# Reshaping a minibinder against ribosomal protein S8

Let us begin with an arginine, a long, positively charged side chain on a strand near the end of our target. That target was 30S ribosomal protein S8 from an unclassified Candidatus Micrarchaeota organism, and facing it was an 80-residue minibinder. Every structure and binding effect you will meet here was computed, and none was measured.

Here is the target: MADLFADMLNVVKTSERANKRECFVRRSALILLVLKLLQENNYVGDIEIVDESKGGKVKVALLSRINDCSVIKPRMSVKVTAWPEYESLYLPAPTVGLLIVSTPAGVITNRAAREKKIGGRLLAYVY

And the starting binder: QNILNLISIQEIIDEAKEIKDKDDLIDLIHLFGSVIKLPKFHKLSKKKRKYLIDKFLEAVKALSKDLFIKYSKKFKKFVN

The predicted pose of the binder on its target:
């Protein structure tokens, strides 16, 4: 089984491009938390666990608000002073989109990482 | 919703037991840190919070004593 996180983002991206109202992705701890971050930032709607067994499915309501999203590989560490550089590399404009980052404070957005004045490991972009 | 957060914590613990790469473990440790800050974790009993944190730290220690030492104090404060 390859990279479930990358597969999830690809399913979301392709489902949005097909104008679907929802999509189904494999469940994992990382997937659930990233989907919650996207929901909190109004990129996706309701998240529902469809199959509670391990390896089950999660239903995600789509809001037609995602133009592109993808995993970032390799996982690059970004120092707090370099956030503007990496944001411009992956996001189309200074106030558009999000980076999902892995930090000692948890898995959070680039905006939260800047507020906490910490660096992190890039996981994904969404815009 | 509540089940989503609880399942995610147990899945993180299960995933941690299978990780062989220290860099992947660091990302999972950060993920665990995100989950234990959720309101649903704080609403669990002290016994359950202690159990989940101890089990995760046990999995971390199995791969890296240094990472266990680095994060043990930080995570154990969420038991209280």
């Amino acid at each position: 089984m390859a990279d479930l996180f990358a597969d999830m983002l690809n399913v979301v991206k392709t489902s949005e491009r097909a104008n679907k109202r929802e999509c189904f992705v494999r469940r994992s701890a990382l997937i659930l938390l990233v989907l919650k971050l996207l929901q909190e930032n109004n990129y996706v709607g309701d998240i529902e666990i469809v199959d509670e067994s391990k390896g089950g499915k999660v239903k995600v309501a789509l809001l037609s608000r995602i133009n592109d999203c993808s995993v970032i590989k390799p996982r690059m560490s970004v120092k707090v002073t370099a956030w503007p550089e990496y944001e411009s590399l992956y996001l189309p404009a200074p106030t558009v989109g999000l980076l999902i980052v892995s930090t000692p404070a948890g898995v959070i957005t680039n905006r939260a990482a800047r507020e906490k004045k910490i660096g992190g490991r890039l996981l994904a972009y969404v815009y | 919703q509540n089940i989503l957060n609880l399942i995610s914590i147990q899945e993180i613990i299960d995933e941690a037991k299978e990780i062989k790469d220290k860099d992947d473990l660091i990302d999972l440790i950060h993920l665990f840190g995100s989950v234990i800050k959720l309101p649903k974790f704080h609403k669990l009993s002290k016994k359950k919070r202690k159990y989940l944190i101890d089990k995760f730290l046990e999995a971390v220690k199995a791969l890296s004593k240094d990472l266990f030492i680095k994060y043990s104090k930080k995570f154990k404060k969420f038991v209280n």

Our arginine was R121. A script chose the changes, making each set on the best binder so far, which I will call the working design. Changed residues always belong to the binder, and the partners they touch belong to the target.

## N5W and E11Y

N5, in the binder's opening loop, had no steady partner. E11, on helix 1, formed a salt bridge with the target's R27, touched S28 and hydrogen-bonded to the A29 backbone. N5W with E11Y was expected to weaken binding, so we kept the start. Neither aromatic side chain could be placed reliably, which left the cause unclear.

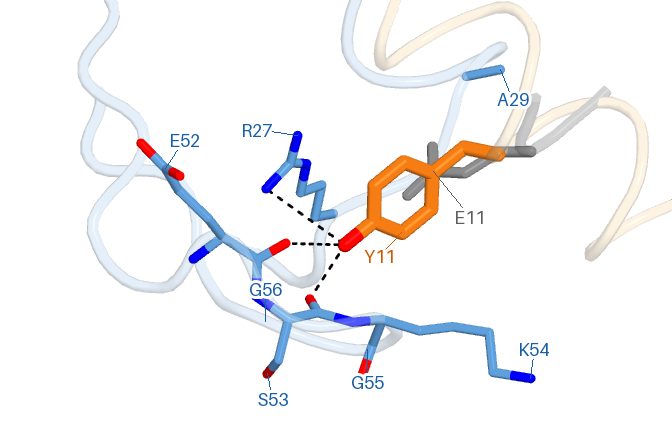
E11Y near the target's R27, A29 and K54, with the old side chain gray, the new one orange and target residues blue. Throughout, dashed lines are the polar contacts of just the one model drawn; some don't hold up in repeat predictions, and the text doesn't count them.

## E11M and L31V

Next, E11 became methionine, while valine replaced L31, a helix 2 residue lying against the target's A29, L30 and L33. Predicted binding improved, and this became the working design. M11 traded the salt bridge for packing on R27 and A29, and V31 kept the leucine's partners. Perhaps the smaller side chain fitted more comfortably, but we cannot divide the credit.

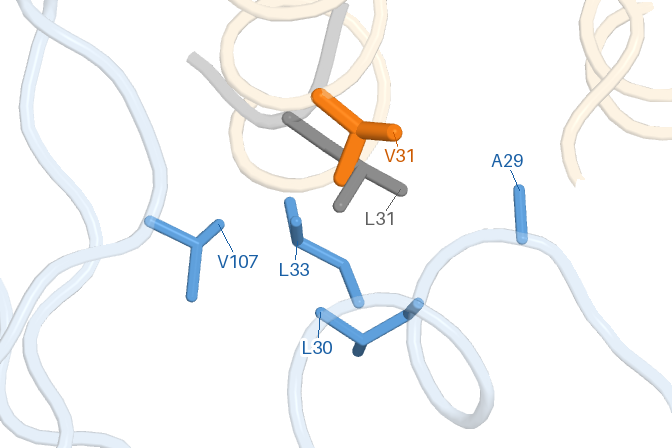
L31V beside the target's A29, L30 and L33.

## E15D and D27H

E15, on helix 1, touched the target's S28 and the A29 backbone. D27, on helix 2, bridged to R75 and R121 and hydrogen-bonded to S102. For this binder, E15D with D27H greatly hindered modelled binding and was dropped. Neither new residue had a trustworthy position, though removing an acid from between arginines was a plausible cost.

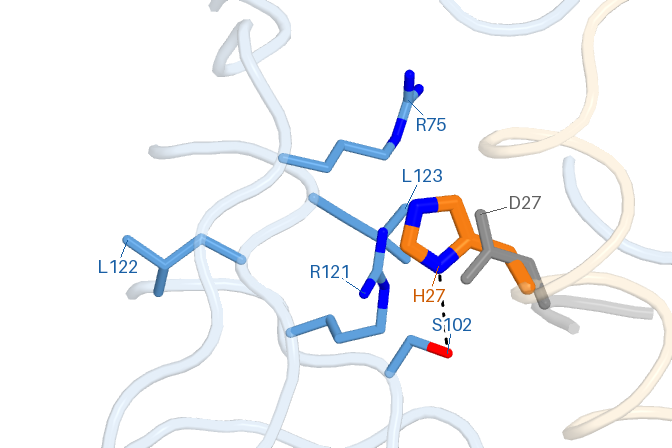
D27H near the target's R75, S102 and R121.

## D24E and D27Q

D24, also on helix 2, shared the target's R75 with D27. Computation placed D24E with D27Q below the working design, which stayed. E24 only grazed A2, and Q27 merely brushed the aspartate's former partners and L123. Glutamine can form hydrogen bonds, but it presumably could not replace the charge.

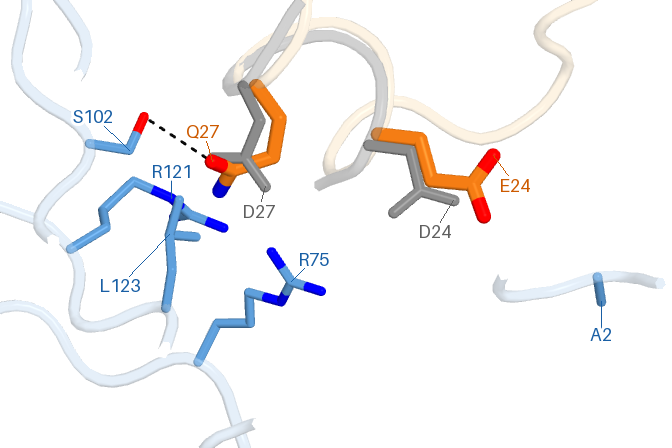
D27Q and D24E with the target's A2, R75, S102 and R121.

## I7T and D27T

I7, in the opening loop, rested on the target's A29, L32 and L33. It became threonine, as did the arginine-bridging D27. Relative to the working design, the pair was predicted to bind worse, and we left it behind. T7 scarcely reached R27, while T27 settled against L30 and L123. That packing apparently did not repay the lost hydrophobic and ionic contacts.

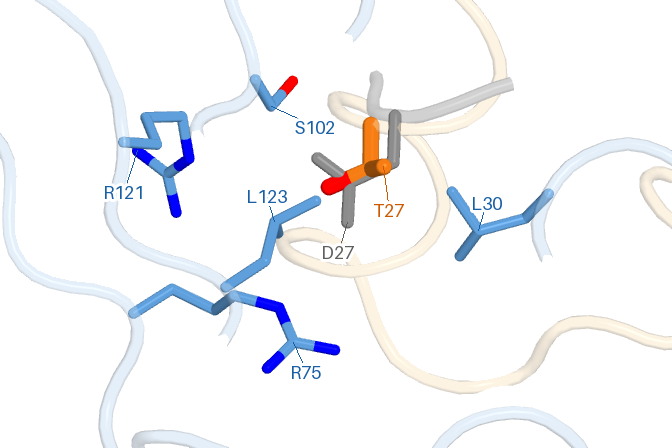
D27T among the target's L30, R75, R121 and L123.

## M11E and S72E

M11 lay against the target's R27 and A29, and S72, on helix 5, had no lasting contact. M11E with S72E was expected to improve binding greatly, and both were carried forward. E11 regained its salt bridge with R27, while E72 found no partner. Elsewhere, the binder's S34 picked up L33 and the V107 backbone. The restored charge pair is the tempting explanation, although E72 may have contributed indirectly.

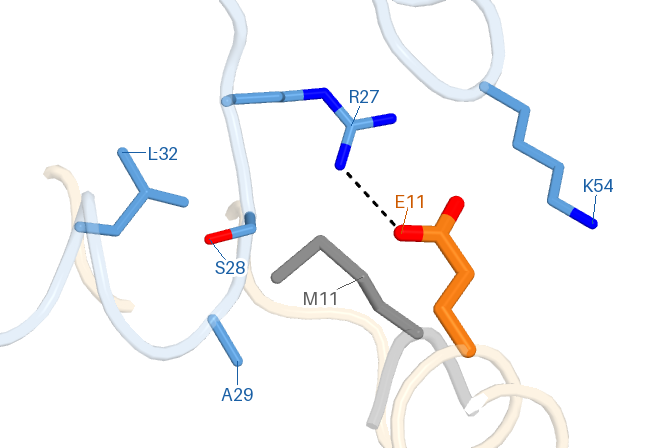
M11E beside the target's R27, A29 and K54.

## H30I and S34L

On helix 2, H30 nestled against the target's S102, T103 and P104, hydrogen-bonding to S102 and the T103 backbone. S34 touched L33 and bonded to the V107 backbone. With H30I and S34L, predicted binding deteriorated sharply, so neither stayed. I30 touched S102 and T103, L34 touched G106, and the binder shifted. These hydrocarbon side chains likely left the target's polar groups unsatisfied.

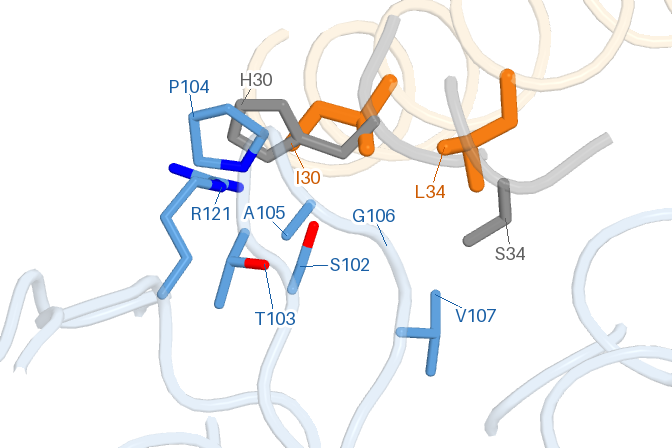
H30I and S34L along the target's S102 to V107.

## L4Y and E11P

L4, in the opening loop, leaned on the target's L33 and K36, while E11 paired with R27. In the model, L4Y with E11P hindered binding severely and was discarded. Y4 kept K36 and hydrogen-bonded to E40, but left L33. P11 had no steady partner. Proline removed the charge and may also have disturbed helix 1.

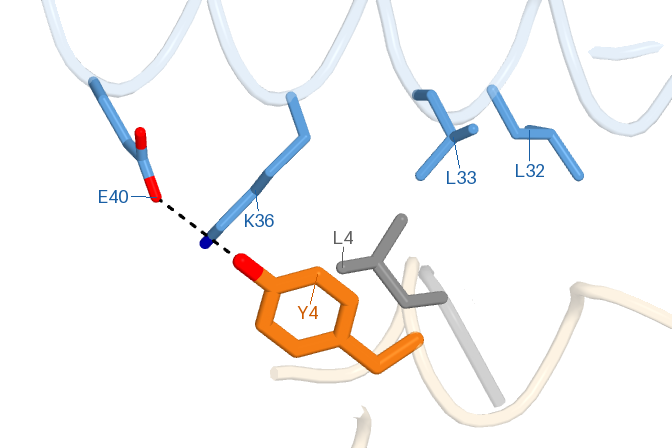
L4Y near the target's L33, K36 and E40.

## I7V and D14R

I7 covered the target's A29, L32 and L33, whereas D14, on helix 1, now had no regular contact. The prediction put I7V with D14R far below the working design, which we retained. V7 no longer reached L33, and R14 found no partner. The binder's L4 and L6 also lost hydrophobic contacts, suggesting that the whole loop had loosened.

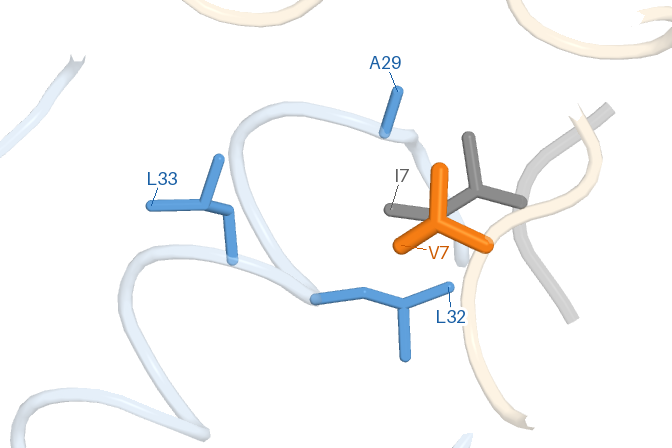
I7V against the target's A29, L32 and L33.

## E11M and D23S

E11 paired with the target's R27. D23, on helix 2, held R121 through a salt bridge, packing and a backbone hydrogen bond. Compared with the working design, E11M with D23S was expected to bind more weakly and was not kept. M11 again lay on R27 and A29, and S23 still hydrogen-bonded to R121. Neutral contacts seemed a poorer match for these arginines, so methionine's earlier gain may have belonged to V31.

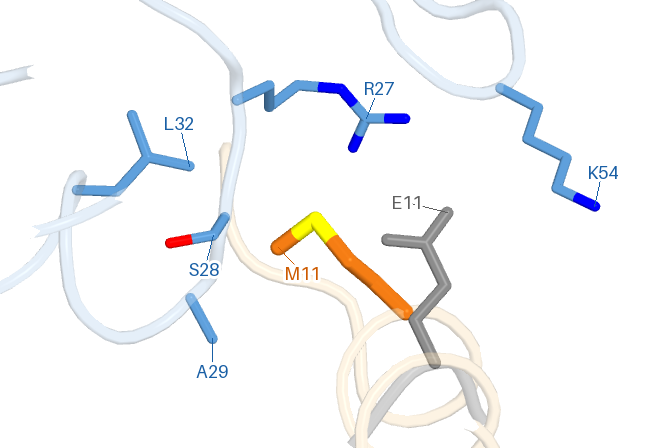
E11M beside the target's R27 and A29.

## V31A and S34I

V31 sat on the target's A29, L30 and L33, and S34 touched L33 and the V107 backbone. V31A with S34I was expected to weaken binding greatly, so we moved on without them. A31 hardly reached A29 and L33. I34 packed against L33 and G106 without serine's hydrogen bond. Alanine was probably too small for this patch, though either loss could have mattered.

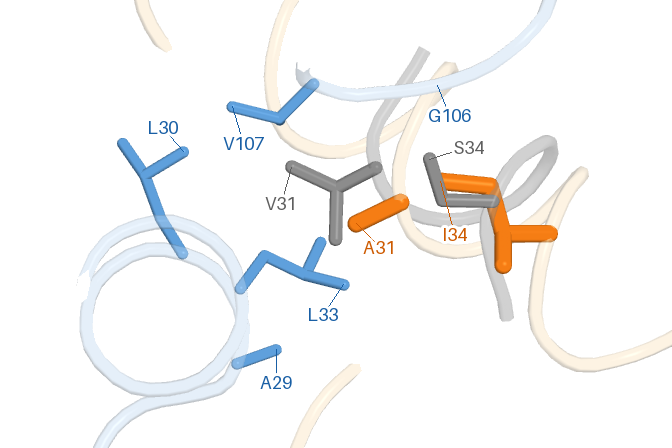
S34I and V31A near the target's A29, L33, G106 and V107.

## L4N and H30T

L4 lay on the target's L33 and K36, and H30 spanned S102 to P104. With L4N and H30T, computed binding fell steeply, and the working design stood. N4 hydrogen-bonded to K36 but abandoned L33. T30 bonded to S102 and touched G106, yet lost T103 and P104. Small polar residues seemingly could not replace the surface the originals had covered.

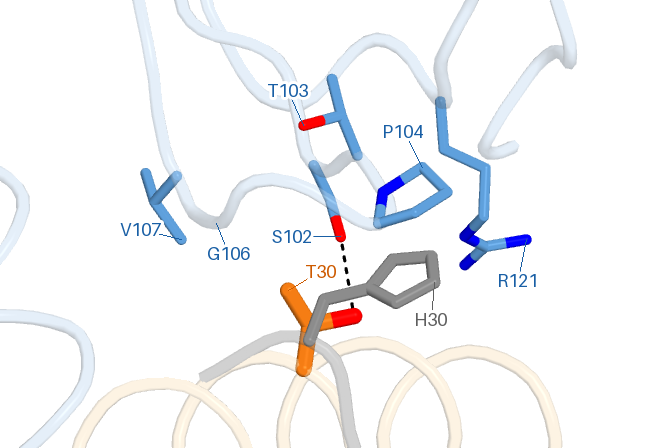
H30T beside the target's S102, T103, P104 and G106.

## H30R and K74I

H30 bonded to the target's S102 and T103, and K74, on helix 5, to the P104 backbone. For this binder, H30R with K74I badly hindered predicted binding and was set aside. R30 preserved the packing and bonded to the S102 backbone, but brought its positive charge close to R121. I74 lost contact, and the binder's D23 lost its salt bridge. Repulsion from our arginine was a likely contributor.

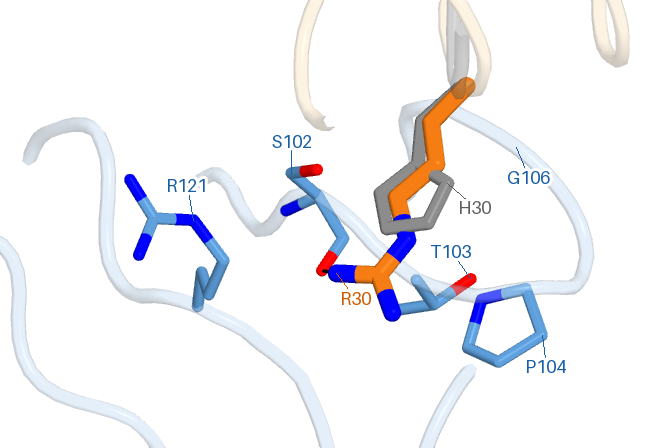
H30R near the target's S102, P104 and R121.

## D27E and V31E

D27 bridged the target's R75 and R121 and bonded to S102, while V31 covered A29, L30 and L33. Modelling placed D27E with V31E far below the working design, and both were rejected. E27 kept the salt bridges but not the S102 hydrogen bond, E31 retained only L33, and the binder shifted. Charge on a hydrophobic patch was probably costly, and the longer acid at position 27 may have fitted poorly too.

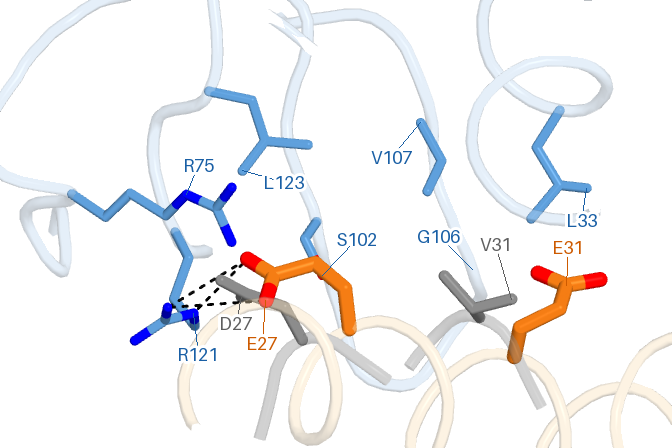
D27E and V31E with the target's L33, R75, S102 and R121.

## L4M and I7L

L4 touched the target's L33 and K36, and I7 touched A29, L32 and L33. Against the working design, L4M with I7L was predicted to bind far worse, so it went no further. M4 lost K36, and L7 lost L33. Both remained hydrophobic, which suggests that shape mattered here as well.

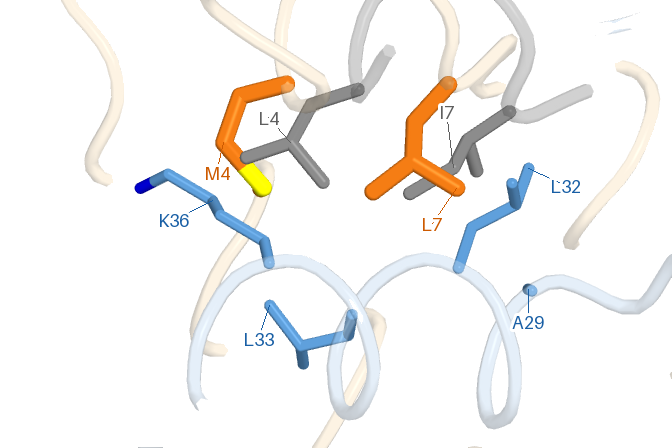
I7L and L4M against the target's A29, L32, L33 and K36.

## L6K and K40Y

L6, in the opening loop, rested on the target's L32 and I49. K40, on helix 3, had no stable partner. L6K with K40Y was expected to improve binding, and it became the working design. K6 still packed on I49 and added a salt bridge with E52, while the binder's L4 took up L32. Lysine's hydrocarbon stem and charged tip plausibly suited this edge of the patch. Y40 made no steady contact, but was never tested separately.

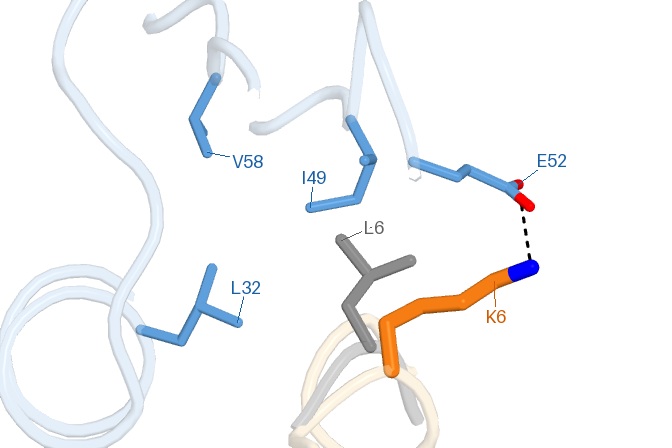
L6K beside the target's L32, I49 and E52.

## L4F and K74R

L4 now reached the target's L32, L33 and K36, and K74 bonded to the P104 backbone. With L4F and K74R, predicted binding declined, and we kept the originals. F4 lost L32, and R74 only skimmed P104. The bulkier groups apparently preserved the chemistry without the fit.

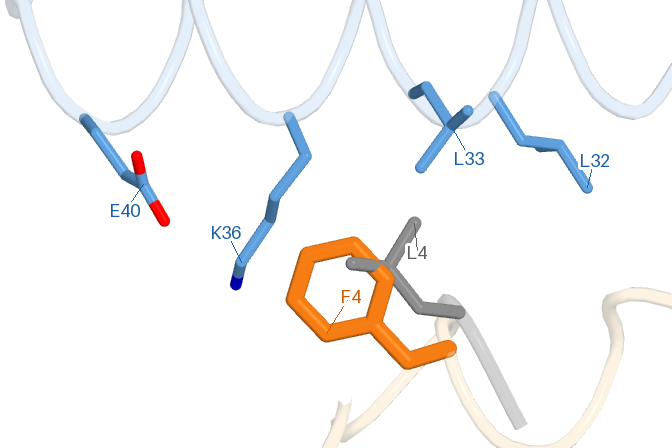
L4F near the target's L32, L33 and K36.

## H30F and S34Y

H30 hydrogen-bonded to the target's S102 and T103, and S34 to the V107 backbone. H30F with S34Y hindered modelled binding and was not adopted. F30 covered S102 to P104 and R121, and Y34 lay on L33 and G106. The hydrogen bonds vanished, however, and the binder's L4 lost its packing. Larger rings evidently did not compensate.

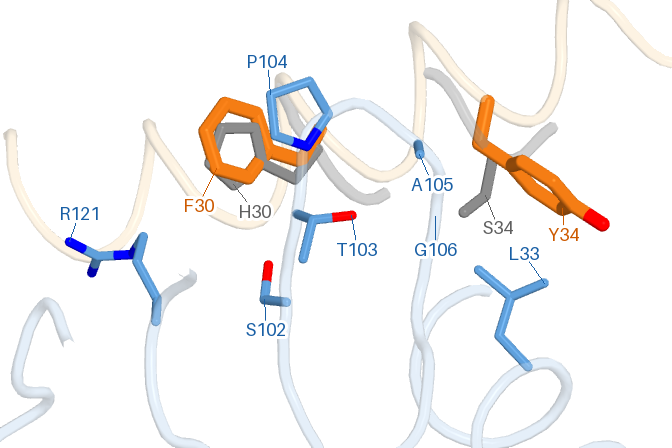
H30F and S34Y along the target's L33, S102 to G106, and R121.

## What this target wanted

The best design carried L6K, L31V, K40Y and S72E, with E11 restored. Its interface was modelled with confidence, and it was predicted to bind far better than the start.

Here is its sequence: QNILNKISIQEIIDEAKEIKDKDDLIDLIHVFGSVIKLPYFHKLSKKKRKYLIDKFLEAVKALSKDLFIKYEKKFKKFVN

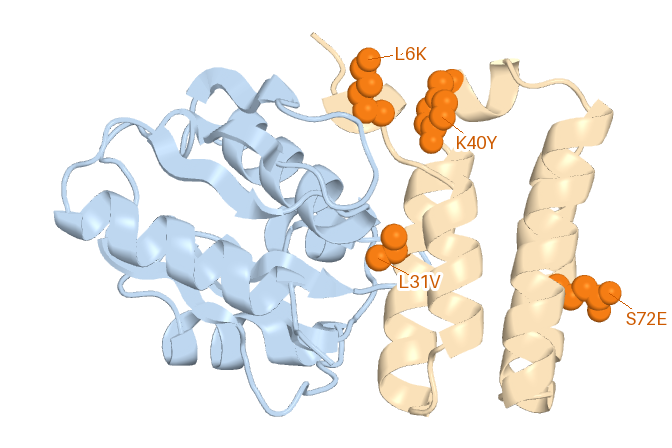
The final complex, with the target pale blue, the binder pale orange and side chains that differ from the start as orange spheres.

So what should you take home? Remembering that the changes came in pairs, the predictions favored acids facing the target's arginines: the binder's D23 and D27 at R121, D27 also at R75, and E11 at R27. At position 27, no replacement design matched aspartate, even with the charge preserved.

Over the target's hydrophobic A29, L30, L32 and L33, they favored closely fitting aliphatic side chains, namely the binder's L4, I7 and V31, with I3 alongside. At the rim, the binder's K6 could lie on I49 and pair with E52. Along the target's S102 to V107, they favored hydrogen-bonding residues, with the binder's H30, S34 and K74 reaching backbone groups and K37 adding another such link.

By the same predictions, you should avoid charging or underfilling the hydrophobic patch, trading those hydrogen bonds for bulk, and putting a positive charge beside the target's R121.